# Fitting a minibinder to a helical face of Selenomonas Hpt

The binder covers a mostly helical surface of the Hpt protein from Selenomonas. Phenylalanines and leucines form a hydrophobic patch there, bordered by polar and charged side chains and by a loop carrying a methionine and an asparagine.

Target sequence: MKEETCRAAGIDYAKGLERFMGNEALYLEFLSKFLYDGSFQEFWAGIEMGDISMAEKAIDTLKGTAANLSLVKLSALADAIGKELRSGKEVEKIRPLIYEVREIHEKVCDAIRQNG

Starting binder, 65 residues: SQKELADKLYKYIKLFVRFEIGLPTEEQKAAIYKLVKDVIALNPELTPDELLSEAIRKMGELLSQ

Computed backbone of the complex, before any changes:
């Protein structure tokens, strides 16, 4: 995967490879499977429906998945959103973070598709 | 330690399962951990990398039944 693409999408590829014990094929396979992970879509649906419990659970799932795959920017944004939702902050006050996580999620998925 | 290895492998097999069939229940998590421990115990000659691949293979077989 190209270094510049990883930087733009916030993917720490070297750390991801290390987490997968040097097994690059396996790491790439898990990255490809991330394309079918529905947690971002569940998060987005929860926000649109006003179901904060659903949104919080979904964003916590996305955070954990992203962390395990070394999608470091995506994980950091998911963590920040989860903390804001748990504190009871109104969605409108965190709308910029919500748009940013959508942007980074899209960049991550695009990077994975281009490398597959 | 064997516990540290089991905990590490469990994390990735749990992630594999979530990708294949969705978020595991507590009962499924216990079954995943047991599978990981069994793979380690049955394959003392394998390196951690090989054990991860073997655990993924075994879990994939169970999920396809």
């Amino acid at each position: 995967m190209k270094e510049e693409t990883c930087r733009a999408a916030g993917i720490d590829y070297a750390k991801g490879l290390e987490r997968f014990m040097g097994n690059e094929a396996l790491y790439l396979e898990f990255l490809s499977k991330f394309l079918y992970d529905g947690s971002f879509q569940e998060f987005w649906a929860g926000i649109e429906m006003g179901d904060i419990s659903m949104a919080e659970k979904a964003i916590d799932t996305l955070k954990g998945t992203a962390a395990n795959l070394s999608l470091v920017k995506l994980s950091a944004l998911a963590d920040a959103i989860g903390k804001e939702l748990r504190s009871g902050k109104e969605v409108e006050k965190i709308r910029p973070l919500i748009y940013e996580v959508r942007e980074i999620h899209e960049k991550v998925c695009d990077a994975i598709r281009q490398n597959g | 330690s064997q516990k540290e290895l089991a905990d590490k492998l469990y994390k990735y097999i749990k992630l594999f399962v979530r990708f294949e069939i969705g978020l595991p229940t507590e009962e499924q998590k216990a079954a995943i951990y047991k599978l990981v421990k069994d793979v380690i115990a049955l394959n003392p000659e394998l390196t951690p990398d090989e054990l991860l691949s073997e655990a993924i293979r075994k879990m994939g077989e169970l999920l396809s039944q």

The binder's first helix lays Tyr12, Leu15, Phe16 and Phe19 across the target's Phe20, Phe30, Phe34 and Leu69. Its third helix brings Leu52 and Ile56 against target Leu26, while Asp49 hydrogen-bonds to Asn23 in the target's loop.

All structures and outcomes here come from computation, not measurement. Each step mutates the working design, meaning the best variant so far, and is judged against it. Residues belong to the binder unless assigned to the target.

## The hydrophobic patch and its neighboring loop

Step 1 puts proline in place of Tyr12, in the first helix. According to the structural model, this greatly increases binding. Tyrosine touches the target's Phe20 and Asn68, whereas proline keeps only the phenylalanine contact. In the third helix, Leu52 now reaches target Phe20 and Ser53 hydrogen-bonds to target Asn23, although Lys11, Phe16 and Ile56 lose their respective contacts with the target's Asn68, Lys33 and Leu26.

Proline usually strains a helix, so the benefit may come from removing a bulky ring and letting the binder settle differently. Pro12 is carried forward.

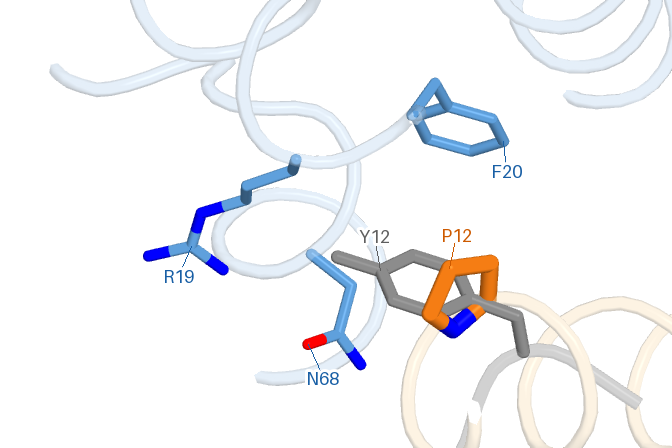
Proline in place of Tyr12 beside target Arg19, Phe20 and Asn68, with the old side chain gray, the new one orange and target residues blue. Dashes in these pictures mark polar contacts in a single prediction; the text counts only contacts that most of the models share.

Step 2 puts tryptophan in place of Leu52 and methionine in place of Ile56. If these mutations go ahead, the working design is predicted to remain by far the better binder. Leu52 nestles among the target's Phe20, Met21 and Leu26, and Ile56 meets target Phe30. The variant cannot be placed reliably on the target. Crowding by tryptophan is plausible, but either mutation could be responsible.

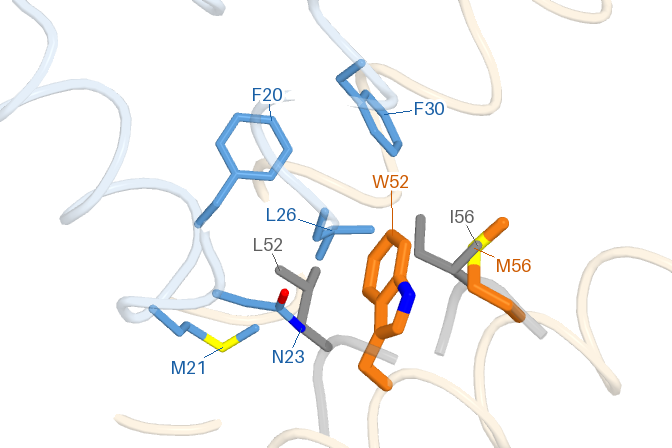
Tryptophan in place of Leu52 and methionine in place of Ile56, near target Phe20, Met21, Leu26 and Phe30.

Step 3 pairs serine in place of Leu9 with valine in place of Leu52. The predicted direction for binding is steeply downward. The two leucines approach target Met21 from different helices, and without them no dependable bound arrangement emerges. Small, polar serine and shorter valine may leave this hydrophobic surface poorly covered.

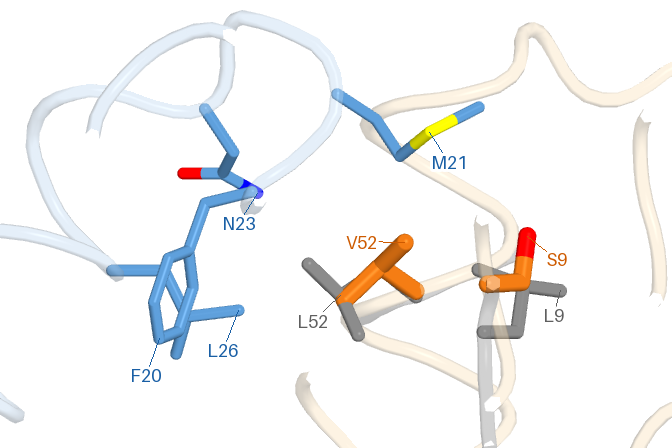
Serine in place of Leu9 and valine in place of Leu52, near target Phe20, Met21 and Leu26.

Step 4 brings aspartate in place of both Leu15 and Ser53. The binder bearing them is expected to engage the target far less tightly than the working design does. Leu15 lies against the target's Phe30, Thr65 and Leu69, and Ser53 bonds to target Asn23. The new contacts are too uncertain to read, though burying a carboxylate where leucine sits is generally costly.

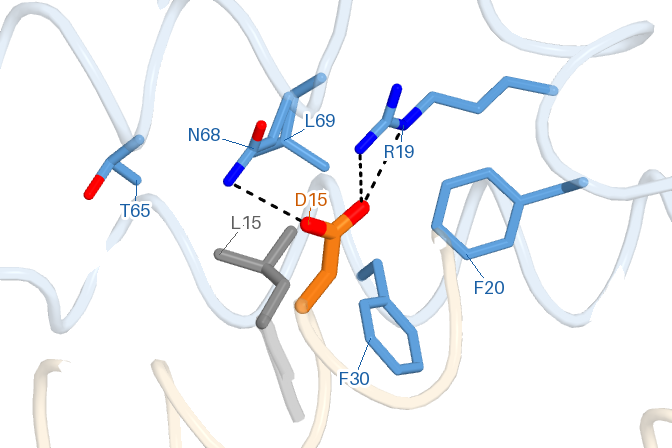
Aspartate in place of Leu15, with target residues including Phe30, Thr65 and Leu69.

Step 5 puts tryptophan in place of Pro12 and valine in place of Ser53. According to the model, binding decreases greatly. Tryptophan touches the target's Arg19, Phe20, Phe30 and Asn68 and hydrogen-bonds to that arginine's backbone, while Phe16 regains target Lys33. Valine, lacking a hydroxyl, merely grazes target Asn23 and Leu26. Leu9, Asp49 and Leu52 also lose their respective packing against the target's Met21, Asn23 and Phe20.

A large residue can collect contacts while the overall fit suffers, though here its effect cannot be separated from losing serine's hydrogen bond.

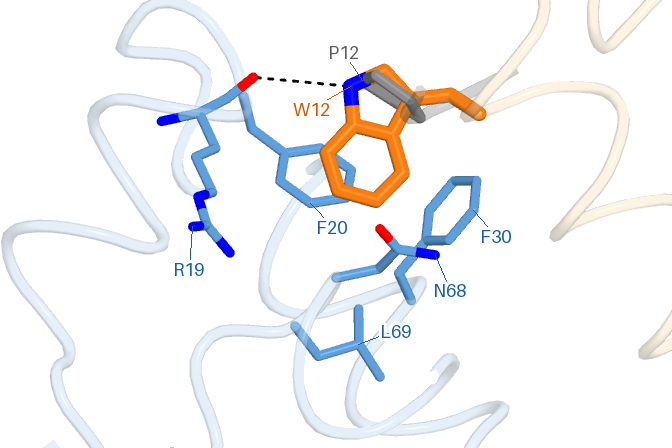
Tryptophan in place of Pro12, near target Arg19, Phe20, Phe30 and Asn68.

## Around the target's Met21, Asn23 and Leu26

Step 6 tries phenylalanine in place of Leu52. If it goes ahead, the working design is expected to stay the better binder. The ring keeps leucine's partners, target Phe20, Met21 and Leu26, and adds target Asn23. The contacts alone do not explain the decline, but a flat ring may fit this space less well.

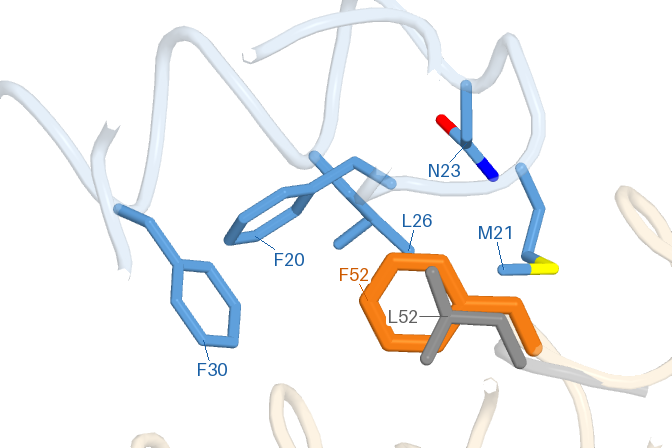
Phenylalanine in place of Leu52, among target Phe20, Met21, Asn23 and Leu26.

Step 7 puts methionine in place of Lys8, in the first helix. Predicted binding moves downward. Both side chains rest against target Met21, and the variant adds contacts from Leu23 to target Thr61 and from Ile56 to target Leu26. Nothing in these contacts accounts for the loss. Lysine's long hydrocarbon stem can already serve as a packing surface.

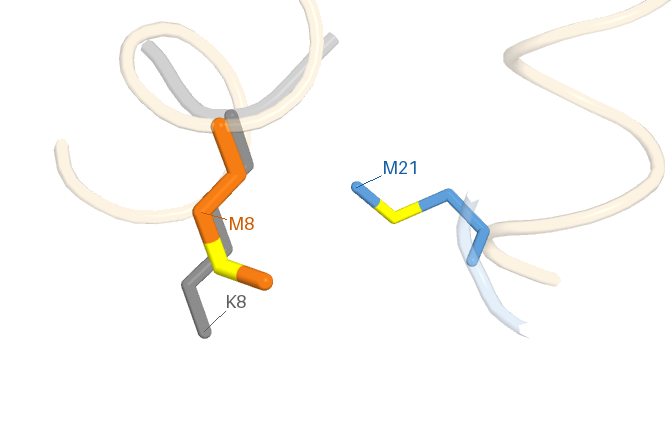
Methionine in place of Lys8, beside target Met21.

Step 8 puts methionine in place of Leu52. This binder is modelled as engaging the target less tightly than the working design does. Methionine retains target Phe20 and Leu26 but loses target Met21. Leucine's branched end may fill the space better than a flexible, unbranched chain.

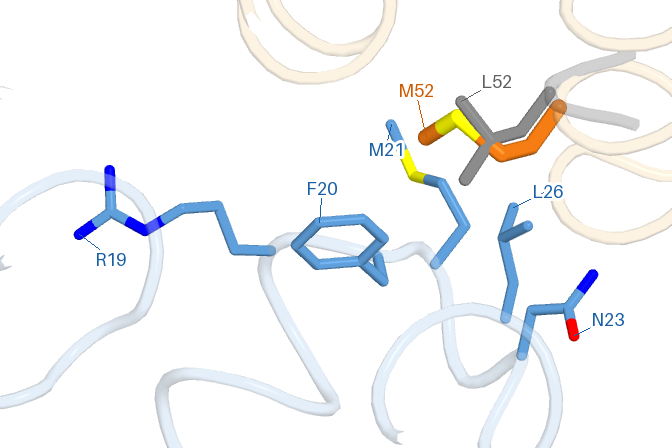
Methionine in place of Leu52, near target Phe20, Met21 and Leu26.

Step 9 combines asparagine in place of Ser53 with tryptophan in place of Ile56. According to the model, the pair sharply decreases binding. Asparagine preserves the hydrogen bond to target Asn23, and tryptophan keeps target Phe30 while adding target Leu26. No lost contact explains the result, although the extra bulk may sit poorly on this face of the third helix.

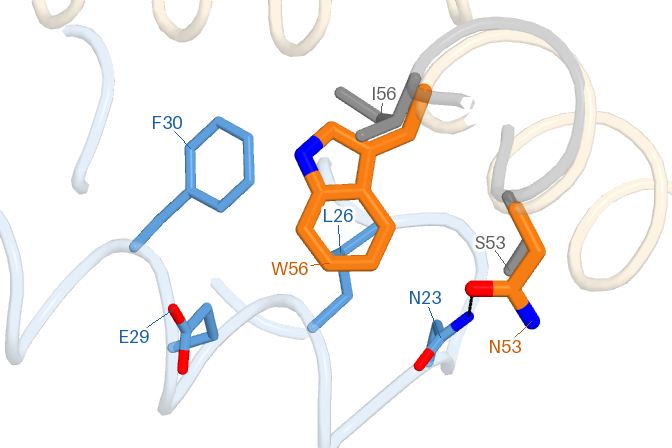
Asparagine in place of Ser53 and tryptophan in place of Ile56, near target Asn23, Leu26, Glu29 and Phe30.

Step 10 puts glutamine in place of Leu9 and isoleucine in place of Leu15. If both go ahead, the working design is predicted to be much the stronger binder. The leucines cover the target's Met21 and its Phe30, Thr65 and Leu69, respectively, while the variant has no trustworthy placement. Added polarity at position 9, branching nearer the backbone at position 15, or both could be at fault.

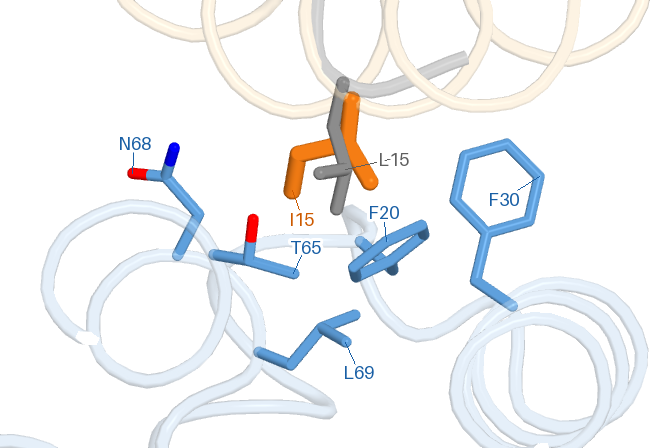
Isoleucine in place of Leu15, near target Phe20, Phe30, Thr65 and Leu69.

Step 11 tries tyrosine in place of Leu52. The computed direction for binding is sharply downward. Where leucine fits against target Phe20, Met21 and Leu26, tyrosine yields no convincing complex. It differs from the less damaging phenylalanine only by a hydroxyl, suggesting that a polar tip compounds an awkward shape.

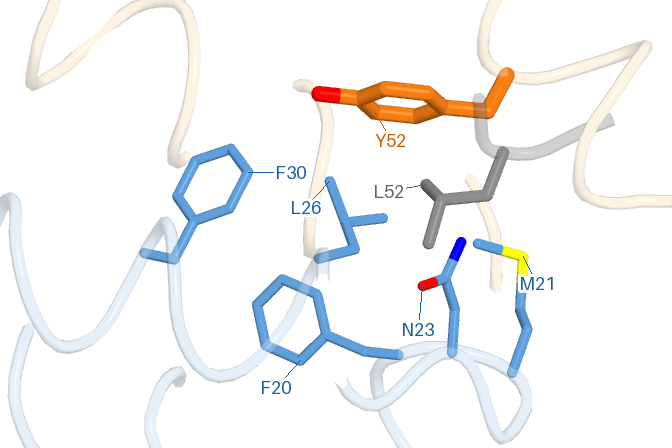
Tyrosine in place of Leu52, near target Phe20, Met21, Leu26 and Phe30.

Step 12 puts glycine in place of Asp49. The resulting binder is predicted to engage the target about as tightly as the working design does. Aspartate touches and hydrogen-bonds to target Asn23, and glycine bonds to the same residue through the backbone, which may make the side chain dispensable. The working design keeps Asp49.

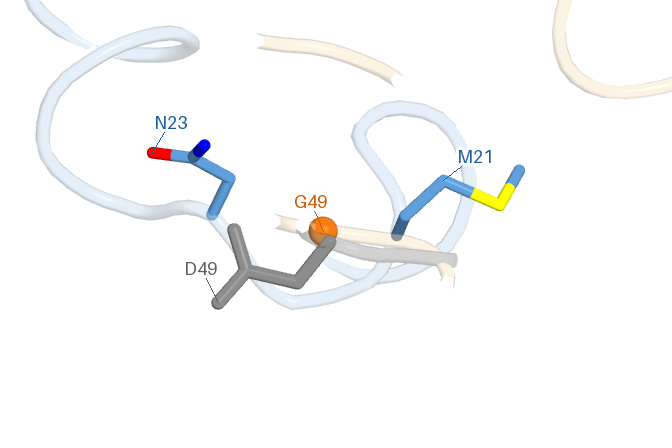
Glycine in place of Asp49, beside target Met21 and Asn23.

## The polar rim and the patch beside it

Step 13 puts proline in place of Lys11 and tyrosine in place of Arg18, both in the first helix. According to the model, binding increases. Position 11 only brushes target Asn68 either way. Arginine's hydrogen bond to target Thr65 gives way to a tyrosine that bonds to target Asp37 and lies against both it and target Thr61. Elsewhere, Ile56 gains target Leu26 and Lys8 loses target Met21.

Tyrosine offers a hydroxyl and a broad ring, which may suit this rim, but neither mutation is tested alone. Both join the working design.

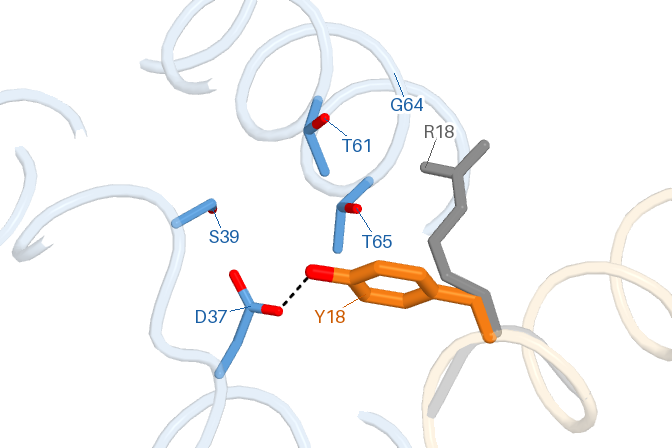
Tyrosine in place of Arg18, near target Asp37, Thr61 and Thr65.

Step 14 puts lysine in place of Leu52 and methionine in place of Ile56. If they go ahead, the working design is expected to remain far the better binder. Together the original residues cover the target's Phe20, Met21, Leu26 and Phe30, whereas the variant's position is uncertain. A charge among those hydrophobic groups is probably unfavorable, though methionine may contribute too.

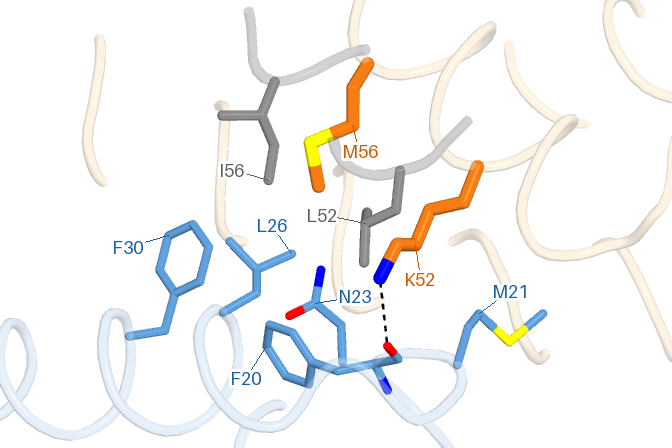
Lysine in place of Leu52 and methionine in place of Ile56, near target Phe20, Met21, Leu26 and Phe30.

Step 15 pairs glycine in place of Glu20, in the first helix, with phenylalanine in place of Leu23, in the following loop. Predicted binding goes down. Glycine removes the salt bridge to target Lys33, and phenylalanine fails to hold leucine's contact with target Thr61. Neither finds a lasting partner, so either loss could matter.

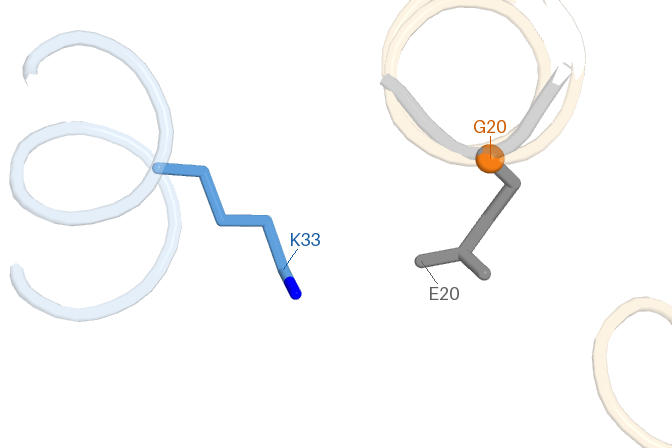
Glycine in place of Glu20, beside target Lys33.

Step 16 puts isoleucine in place of Pro12 and valine in place of Ile56. The binder bearing them is predicted to engage the target more tightly than the working design does. Isoleucine keeps target Phe20 and also reaches target Phe30, while valine keeps target Phe30 but releases target Leu26. Lys8 and Asp49 gain contact with target Met21, and Phe16 with target Lys33. Asp49 loses a hydrogen bond to target Asn23, though a backbone bond links them in this variant.

Isoleucine plausibly adds hydrophobic surface without aromatic bulk or proline's strain, but valine's share is unknown. Both are carried forward.

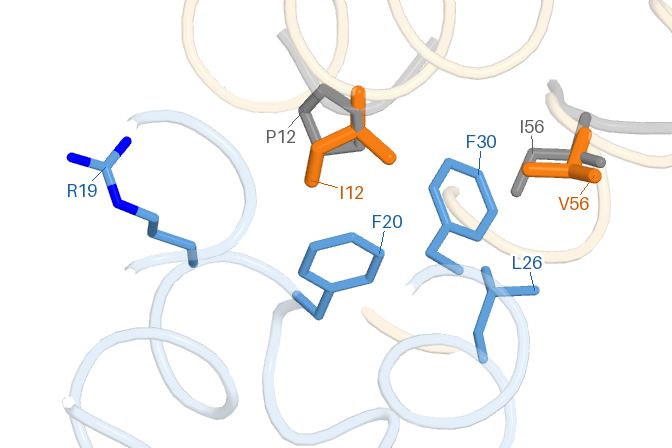
Isoleucine in place of Pro12 and valine in place of Ile56, near target Arg19, Phe20, Leu26 and Phe30.

Step 17 puts threonine in place of Ile21, in the first helix. According to the model, binding is essentially unaffected. Neither side chain makes a persistent contact with the target, which probably explains the tolerance. Ile21 stays.

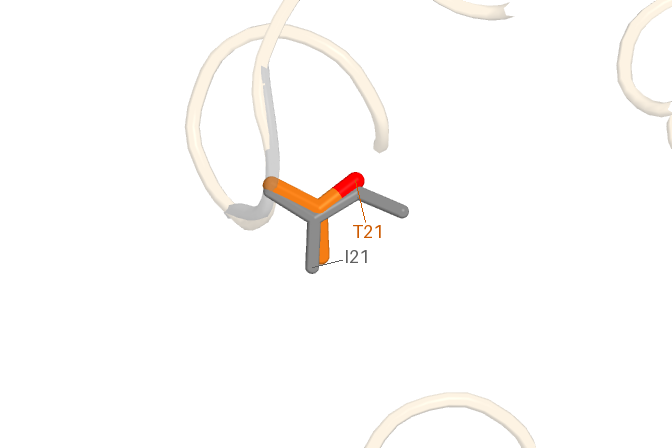
Threonine in place of Ile21, with no target residue near enough to be drawn.

## The whole interface

The best design overall is the one from step 16. It differs from the start by Pro11, Ile12, Tyr18 and Val56, is predicted to bind far better, and has a confidently modelled interface.

Final binder: SQKELADKLYPIIKLFVYFEIGLPTEEQKAAIYKLVKDVIALNPELTPDELLSEAVRKMGELLSQ

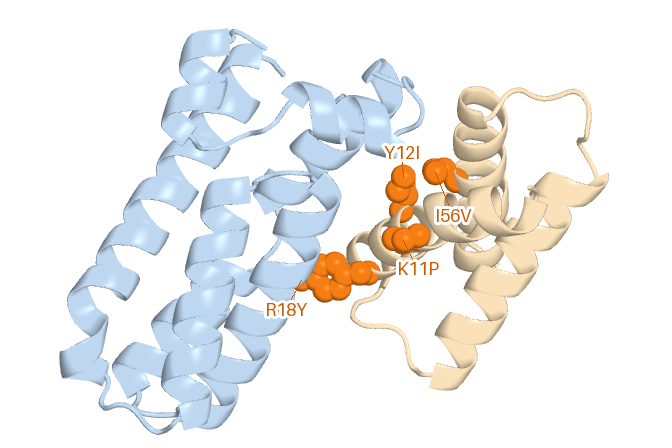
The final complex, with the target pale blue, the binder pale orange and side chains that differ from the start as orange spheres.

The predictions favor moderately sized aliphatic side chains against the target's Phe20, Leu26 and Phe30: isoleucine at binder position 12, leucine at 15 and 52, and valine or isoleucine at 56. The evidence is clearest for Leu52, which outperforms every single replacement tried. Leu9 and Lys8 cover target Met21, while Phe16 and Phe19, never varied, supply aromatic packing around target Phe30 and Lys33.

At the edges, the favored design matches Tyr18 to target Asp37, Glu20 to target Lys33 and Ser53 to target Asn23, although support for each comes from paired mutations. Positions 21 and 49 each tolerate the one replacement tried. The predictions argue against large rings at 12, 52 and 56, against polar or charged groups at 9, 15 and 52, and against choosing a side chain simply because it touches more of the target.